# Designing an antibody Fv against a DUF2845 domain-containing protein from Dyella

Target sequence: MIWAGASFASDTLRVGSRVLVTGDSSARVVDLLGQPSTKQRGSSKPGRRAGTERWHYRRGQRITTISVAEGRVVHIDEQRL

Starting Fv, numbered sequentially along each chain: VH: QVQLQQSGAELMKPGASVKISCKATGYPLTKSISEWVKQRPGHGLEWIGEIIHYKGMINYNEKFKGKATFTADTSSNTAYMQLSSLTSEDSAVYYCARGFIENDGFIQYWGQGTSVTVSS VL: DIKMTQSPSSMYASLGERVTITCKASQDIEGYLSWFQQKPGKSPKTLIYRADKLLDGVPSRFSGSGSGQDYSLTISSLEYEDMGIYYCLQDFLVPFTFGSGTKLEIK

In silico complex, binder last:
């Protein structure tokens, strides 16, 4: 049996007492979460979200992925370890 | 019973590189996170970084980027940290520590430490 | 980076005394805080994770509490084997950061 961690998409992310929302600047992501461990460019296929970067963070027992396009948060995804 | 065995003490010259090993018994590397910690007298404990083995995700403390490099060998159940361009500031005891994914990834087990001494 | 302010830096206490060590984080860390004990010449030993969860094999006289930015480790009745240096660690955000340590000695 193959195990995969559950992923959850949301419009918001709580970071302690502060909140990140879709539409926030990428500068705010750095302010709240710091520099990401890795950045991945989005798909290069036509019709896909070209120019989107995926920023990966370790947060306690979670891995949080922030998708950034044109300097703005467009997607927030979380996965348990 | 989980145990972490680190490689032995190293006496090194400035400018050299050293590779510290951390072999686990009792639990597979692929279900764990390896943490690396530096301890110098008067400087407490410093987190160097981690490798999340099943994802291959590496998180370095920015202070140690370019200094430390993490690798692992799944077949020998061993994690490695290489320190490059050694200076006297790198003289310390280095610990590996391990967290397990099923146990929320917190630091649970510690190796015995590896003393690195960089001579003048 | 999240700064961990640990206090006191050192203390003397008597056998049987209740001992409290504190850590304050520079921001809310959502309870992602561990406590470690280090005896002279030994590696650290994990006592508590997630602020208040005691590891198996750690004596029940140890407890952790706190939330948000403020955390403490309590030893309900000090014993000789409790001497050593105690550290907190936040594992909320990379880079993970330790407190500066508390040296505990028995007078």
């Amino acid at each position: 049996m193959i195990w995969a961690g559950a992923s959850f998409a949301s419009d918001t992310l709580r970071v302690g007492s502060r909140v990140l929302v879709t539409g926030d600047s990428s500068a705010r992501v750095v302010d709240l979460l710091g520099q990401p461990s890795t950045k991945q460019r989005g798909s290069s296929k036509p019709g896909r979200r070209a120019g989107t970067e995926r920023w990966h963070y370790r947060r306690g027992q979670r891995i949080t992925t922030i998708s950034v396009a044109e300097g703005r948060v467009v997607h927030i995804d979380e996965q348990r370890l | 019973q989980v145990q972490l065995q680190q490689s032995g003490a190293e006496l090194m010259k400035p400018g050299a590189s050293v590779k510290i090993s951390c072999k686990a018994t009792g639990y597979p590397l692929t279900k764990s996170i390896s943490e690396w910690v530096k301890q110098r007298p008067g400087h407490g404990l410093e987190w160097i970084g981690e490798i999340i083995h099943y994802k291959g995700m590496i998180n370095y403390n920015e202070k140690f980027k370019g200094k430390a490099t993490f690798t692992a060998d799944t077949s020998s159940n061993t994690a490695y940290m290489q320190l490059s361009s050694l200076t006297s500031e790198d003289s310390a005891v280095y610990y590996c520590a391990r967290g397990f994914i099923e146990n929320d990834g917190f630091i649970q087990y510690w190796g015995q430490g590896t003393s690195v001494t960089v001579s003048s | 980076d999240i700064k961990m302010t640990q206090s006191p830096s050192s203390m003397y206490a008597s056998l049987g005394e209740r001992v409290t060590i504190t850590c304050k984080a520079s921001q809310d860390i959502e309870g992602y805080l561990s406590w470690f004990q280090q005896k002279p010449g030994k590696s650290p030993k994990t006592l508590i994770y997630r602020a208040d969860k005691l590891l198996d094999g750690v004596p029940s006289r140890f407890s952790g509490s706190g939330s948000g930015q403020d955390y403490s480790l309590t030893i309900s009745s000090l014993e000789y084997e409790d001497m050593g240096i105690y550290y907190c660690l936040q594992d909320f955000l990379v880079p993970f950061t330790f407190g500066s340590g508390t040296k505990l000695e028995i007078k």

All structures and outcomes here are computed predictions, untested by experiment.

## Design 1

Heavy-chain Met57 (CDR-H2) packs against target His56, Tyr57 and Ile63. Light-chain Phe92 (CDR-L3) touches target Val15 and forms a backbone hydrogen bond with Gly60. What happens with Met57 to Phe and Phe92 to Gly?

Result: The pair is predicted to be strongly deleterious, with no reliable binding arrangement. Lost aromatic packing may contribute, but neither edit is isolated.

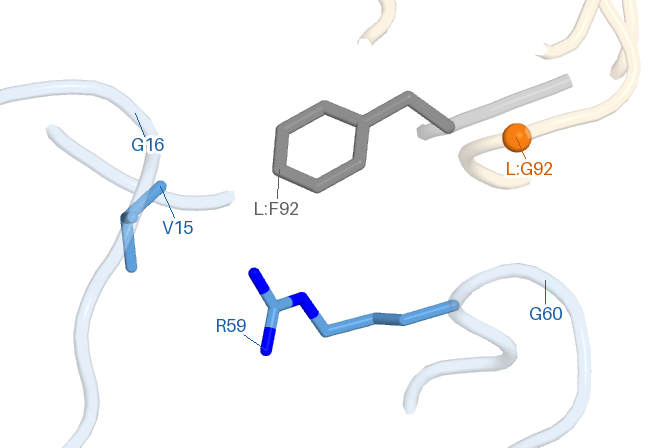
Light-chain Phe92 to Gly near target Val15 and Gly60, with the old side chain gray, the new orange and target residues blue. Only one of the repeated predictions is pictured each time, with dashes for its possible hydrogen bonds; the text follows the consensus of the predictions, so the two can differ.

## Design 2

Light-chain Asp28 (CDR-L1) rests against target Gly16. How does Asp28 to Thr fare?

Result: It is predicted to be strongly deleterious, and the complex cannot be placed confidently. Aspartate's negative charge may suit this arginine-rich surface.

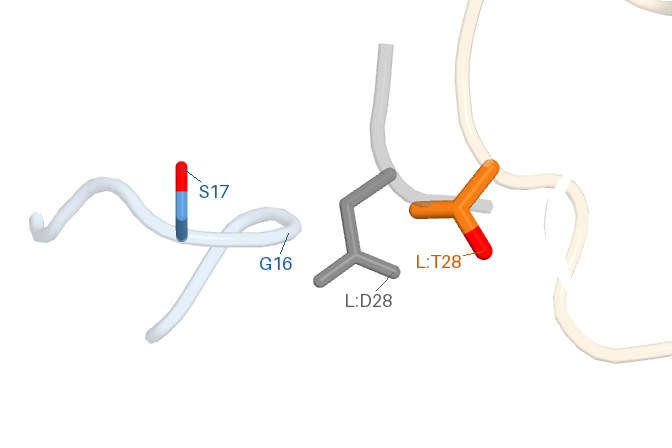
Light-chain Asp28 to Thr beside target Gly16 and Ser17.

## Design 3

Light-chain Phe92 contacts target Val15 and Gly60, while Val94, also in CDR-L3, leans on target Arg58. What about Phe92 to Tyr with Val94 to Lys?

Result: A strongly deleterious effect is predicted, with the binding geometry uncertain. Lysine might repel Arg58, though the tyrosine could share responsibility.

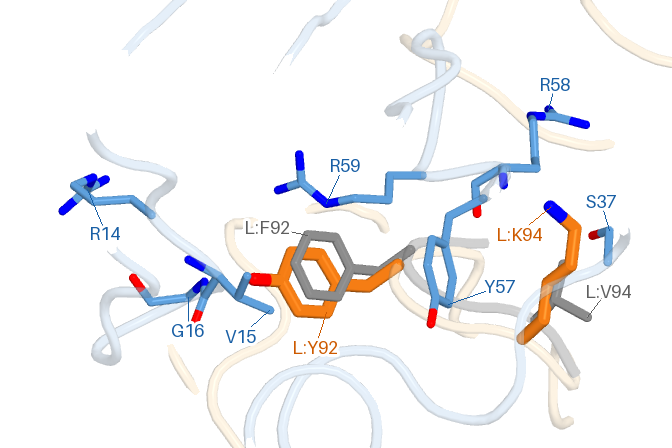
Light-chain Phe92 to Tyr and Val94 to Lys, overlaid on the earlier pose near target Val15, Arg58 and Arg59.

## Design 4

What does light-chain Asp28 to His do at the contact with target Gly16?

Result: This edit is predicted to be deleterious, and no dependable placement emerges. Histidine, like threonine, removes the negative charge, a plausible shared cause.

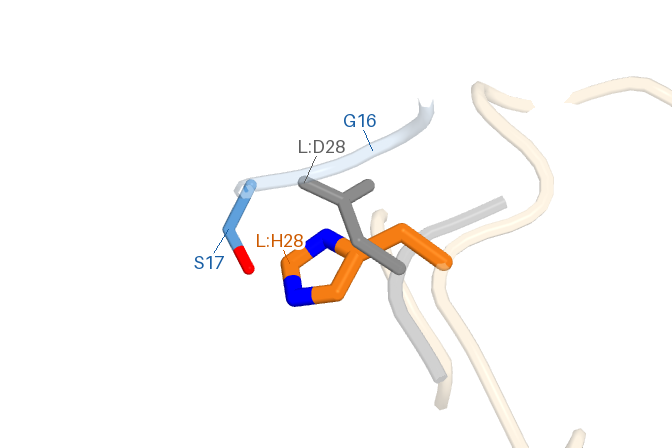
Light-chain Asp28 to His beside target Gly16 and Ser17.

## Design 5

Heavy-chain Tyr54 (CDR-H2) only grazes target Arg80 and Leu81. Does Tyr54 to His matter?

Result: The edit is predicted to be beneficial and joins the baseline. Histidine merely brushes Leu81, so the contacts leave the gain unexplained.

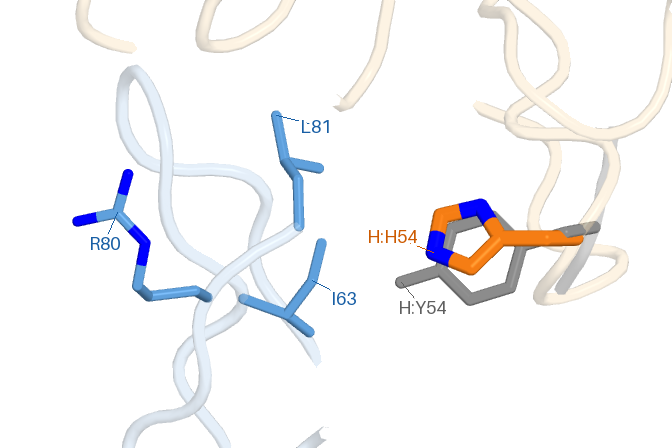
Heavy-chain Tyr54 to His near target Arg80 and Leu81.

## Design 6

Heavy-chain Gly105 (CDR-H3) skims target Arg58 and Leu81. Light-chain Glu30 (CDR-L1) packs against target Gly16 and hydrogen-bonds to its backbone. What follows from Gly105 to Asn with Glu30 to Gln?

Result: Together they are predicted to be deleterious. Asn105 hydrogen-bonds to target Arg58 and Gln61, but Gln30 hardly reaches Gly16, and packing on target Gly16, Tyr57 and Leu81 is lost elsewhere. These losses may outweigh the new bonds.

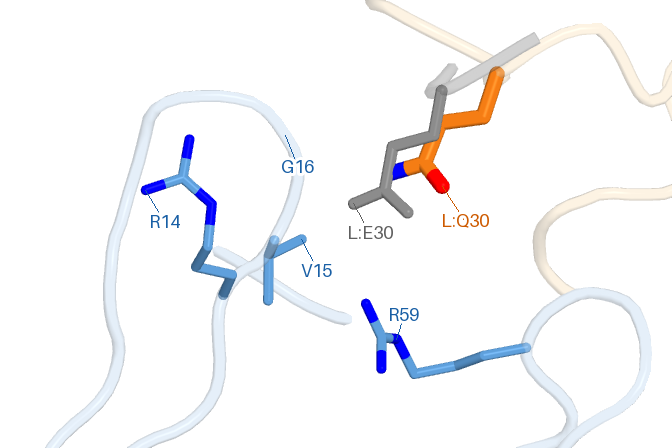
Light-chain Glu30 to Gln near target Gly16 and Arg59.

## Design 7

Heavy-chain Met57 lies against target His56, Tyr57 and Ile63, and light-chain Phe92 against target Val15 and Gly60. How do Met57 to Phe and Phe92 to Tyr fare together?

Result: The prediction is deleterious. Tyr92 adds hydrogen bonds to target Gly16 and Arg59 but leaves Val15, while Phe57 leaves target Tyr57. Despite new polar contacts to target Arg58 and Thr38, the lost packing may matter more.

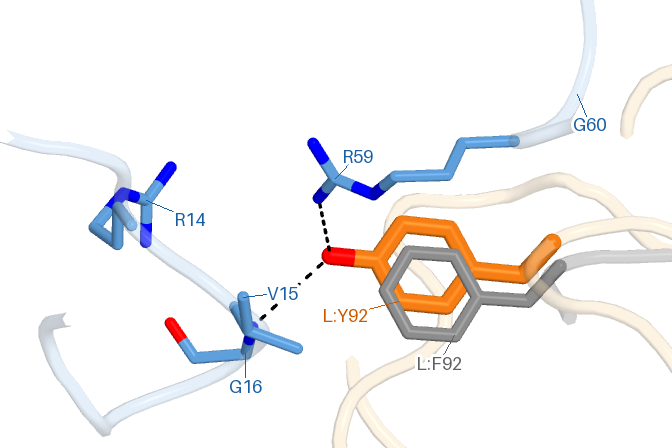
Light-chain Phe92 to Tyr near target Val15, Gly16 and Arg59.

## Design 8

Light-chain Asp28 meets target Gly16, and light-chain Phe96 (CDR-L3) packs against target Arg58. What if Asp28 to Thr accompanies Phe96 to Tyr?

Result: This combination is predicted to be strongly deleterious. Tyr96 hydrogen-bonds to Arg58, but Thr28 and light-chain Glu30 both lose their packing on Gly16. The threonine edit was costly alone and could account for this.

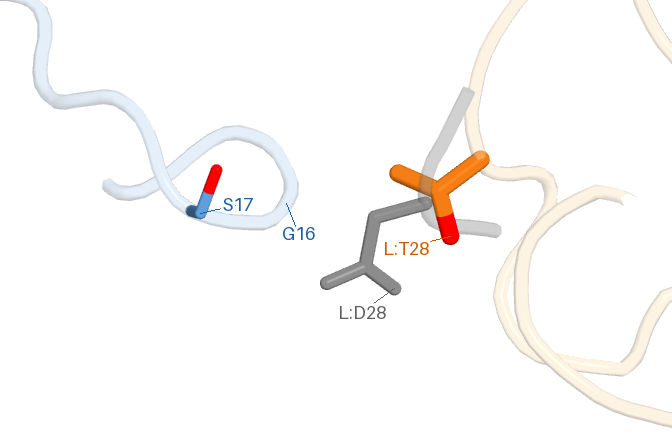
Light-chain Asp28 to Thr beside target Gly16 and Ser17.

## Design 9

Light-chain Glu30 bonds to the backbone of target Gly16, and light-chain Phe92 contacts target Val15 and Gly60. What comes of Glu30 to Arg with Phe92 to Trp?

Result: The edits are predicted to be strongly deleterious, leaving no trustworthy pose. Repulsion from target Arg59, crowding by tryptophan or both could be responsible.

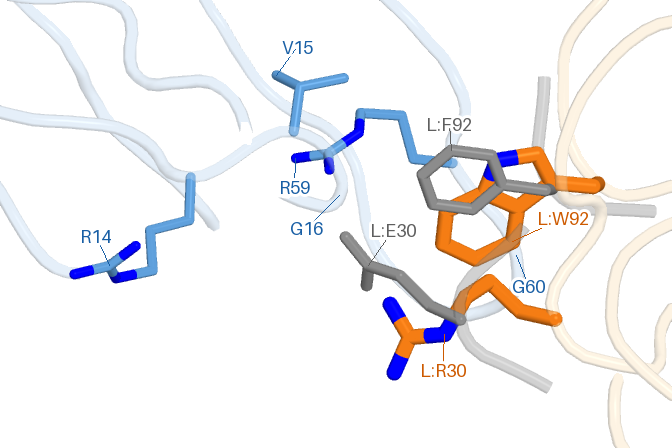
Light-chain Glu30 to Arg and Phe92 to Trp near target Val15, Gly16 and Arg59.

## Design 10

Heavy-chain Lys55 (CDR-H2) packs against target Ile63 and Leu81 and hydrogen-bonds to Gln79. What does Lys55 to Leu do?

Result: Predicted to be beneficial, it enters the baseline. Leucine keeps only the Ile63 contact, while target Arg58 gains a salt bridge from heavy-chain Glu35 and packing from heavy-chain Glu50. An uncharged, hydrophobic side chain probably suits this nonpolar patch on a basic surface.

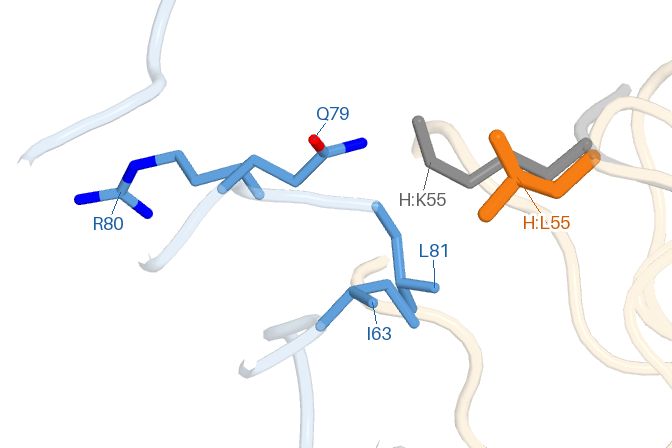
Heavy-chain Lys55 to Leu near target Ile63, Gln79 and Leu81.

## Design 11

Light-chain Val94 sits against target Arg58. How does Val94 to Ala compare?

Result: The edit is predicted to be neutral, so the baseline keeps valine. Ala94 forms a backbone hydrogen bond with Arg58, and light-chain Leu93 reaches target Leu33, perhaps offsetting the lost packing.

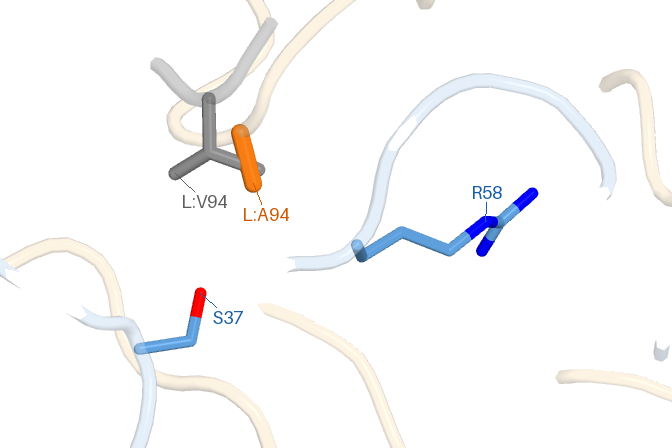
Light-chain Val94 to Ala near target Ser37 and Arg58.

## Design 12

Light-chain Leu93 (CDR-L3) packs against target Arg59. What is the effect of Leu93 to Phe?

Result: A deleterious effect is predicted. Phe93 still touches Arg59 and light-chain Phe92 gains packing, but light-chain Asp28 and Glu30 lose contacts with target Gly16. The larger ring may shift the neighboring loops.

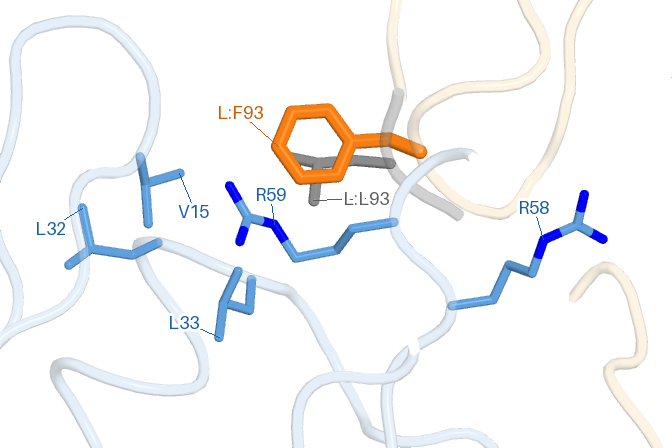
Light-chain Leu93 to Phe near target Leu33 and Arg59.

## Design 13

Heavy-chain Ile58 (CDR-H2) brushes target Ser37 and Thr38. Light-chain Asp91 (CDR-L3) makes a backbone hydrogen bond with target Gly60. What about Ile58 to Leu with Asp91 to Tyr?

Result: The pair is predicted to be beneficial, and both edits join the baseline. Leu58 stays peripheral. Tyr91 keeps the backbone bond and adds packing on Gly60, although light-chain Phe92 loses its own bond there. Covering the glycine may help, but neither edit is tested alone.

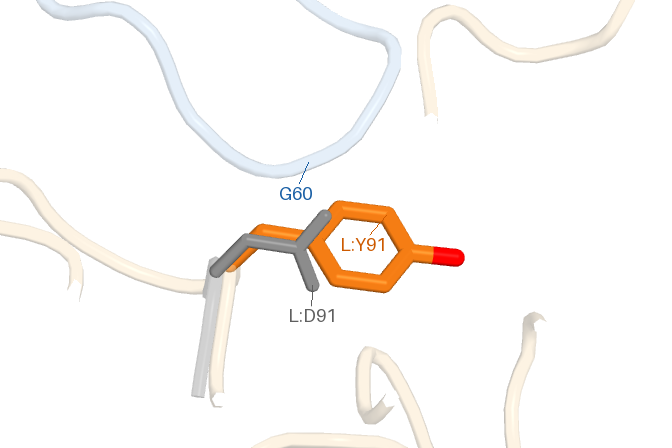
Light-chain Asp91 to Tyr beside target Gly60.

## Design 14

Light-chain Val94 still packs against target Arg58. How does Val94 to Ser fare?

Result: Serine is predicted to be deleterious and scarcely contacts Arg58. Since alanine was tolerated, polarity is a likelier problem than small size.

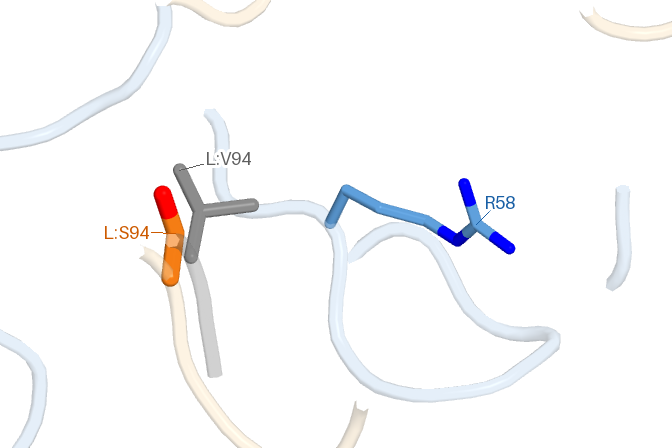
Light-chain Val94 to Ser beside target Arg58.

## Design 15

Light-chain Glu30 holds target Gly16 through packing and a hydrogen bond. What happens with Glu30 to Lys?

Result: The charge reversal is predicted to be strongly deleterious. Lys30 finds no lasting contact, light-chain Asp28 leaves Gly16, and target Arg58 loses heavy-chain contacts. Lysine cannot accept a hydrogen bond through its side chain and may be repelled by nearby arginines.

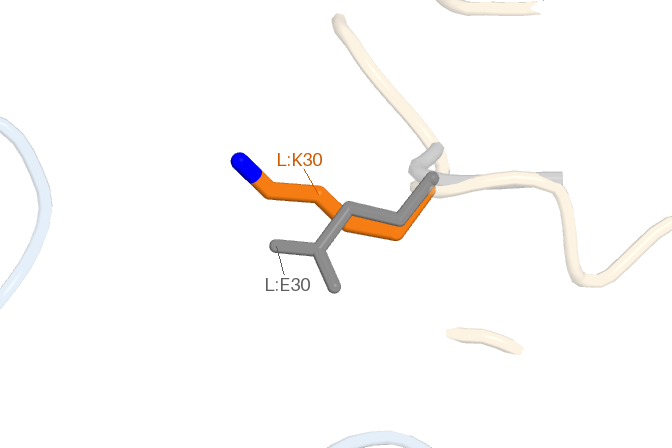
Light-chain Glu30 to Lys, with the old binder overlaid on the new pose and no target residue close enough to draw.

## What the predictions favor

Design 13 is best overall, with a confidently modelled interface and a large predicted improvement over the start. It carries heavy-chain Tyr54 to His, Lys55 to Leu and Ile58 to Leu, plus light-chain Asp91 to Tyr.

Final sequence: VH: QVQLQQSGAELMKPGASVKISCKATGYPLTKSISEWVKQRPGHGLEWIGEIIHHLGMLNYNEKFKGKATFTADTSSNTAYMQLSSLTSEDSAVYYCARGFIENDGFIQYWGQGTSVTVSS VL: DIKMTQSPSSMYASLGERVTITCKASQDIEGYLSWFQQKPGKSPKTLIYRADKLLDGVPSRFSGSGSGQDYSLTISSLEYEDMGIYYCLQYFLVPFTFGSGTKLEIK

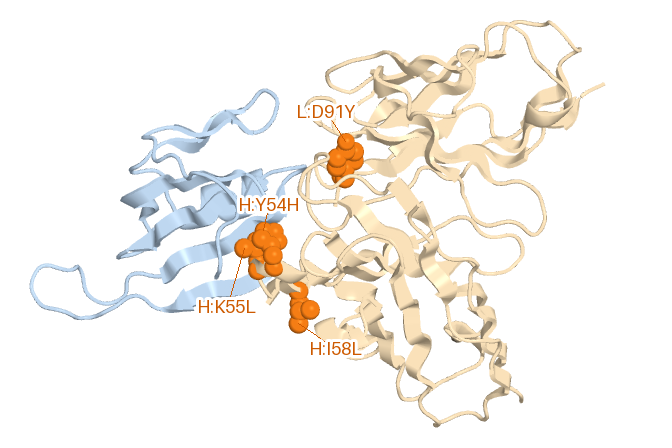
The final complex, with the target pale blue, the binder pale orange and changed side chains as orange spheres.

Target Arg58 is the hub. The predictions favor surrounding it with acids at heavy-chain 35 and 50 and nonpolar side chains at heavy-chain 52 and light-chain 94 and 96. Around target Gly16 and Ser17, they favor keeping light-chain Asp28 and Glu30.

Elsewhere, the favored design relies largely on hydrophobic and aromatic packing. Heavy-chain Leu55 meets target Ile2, Trp3 and Ile63, heavy-chain Met57 meets target His56 and Tyr57, and heavy-chain isoleucines cover target Leu81. On the light chain, Tyr32 and Tyr91 cover target Gly60, Phe92 meets Val15, and Leu93 meets Leu33 and Arg59.

The predictions argue against losing either CDR-L1 acid, adding positive charge near the target's arginines, or placing phenylalanine at light-chain 93 or serine at 94. Replacements of light-chain Phe92 and heavy-chain Met57 also fare poorly, though they are tested only in pairs.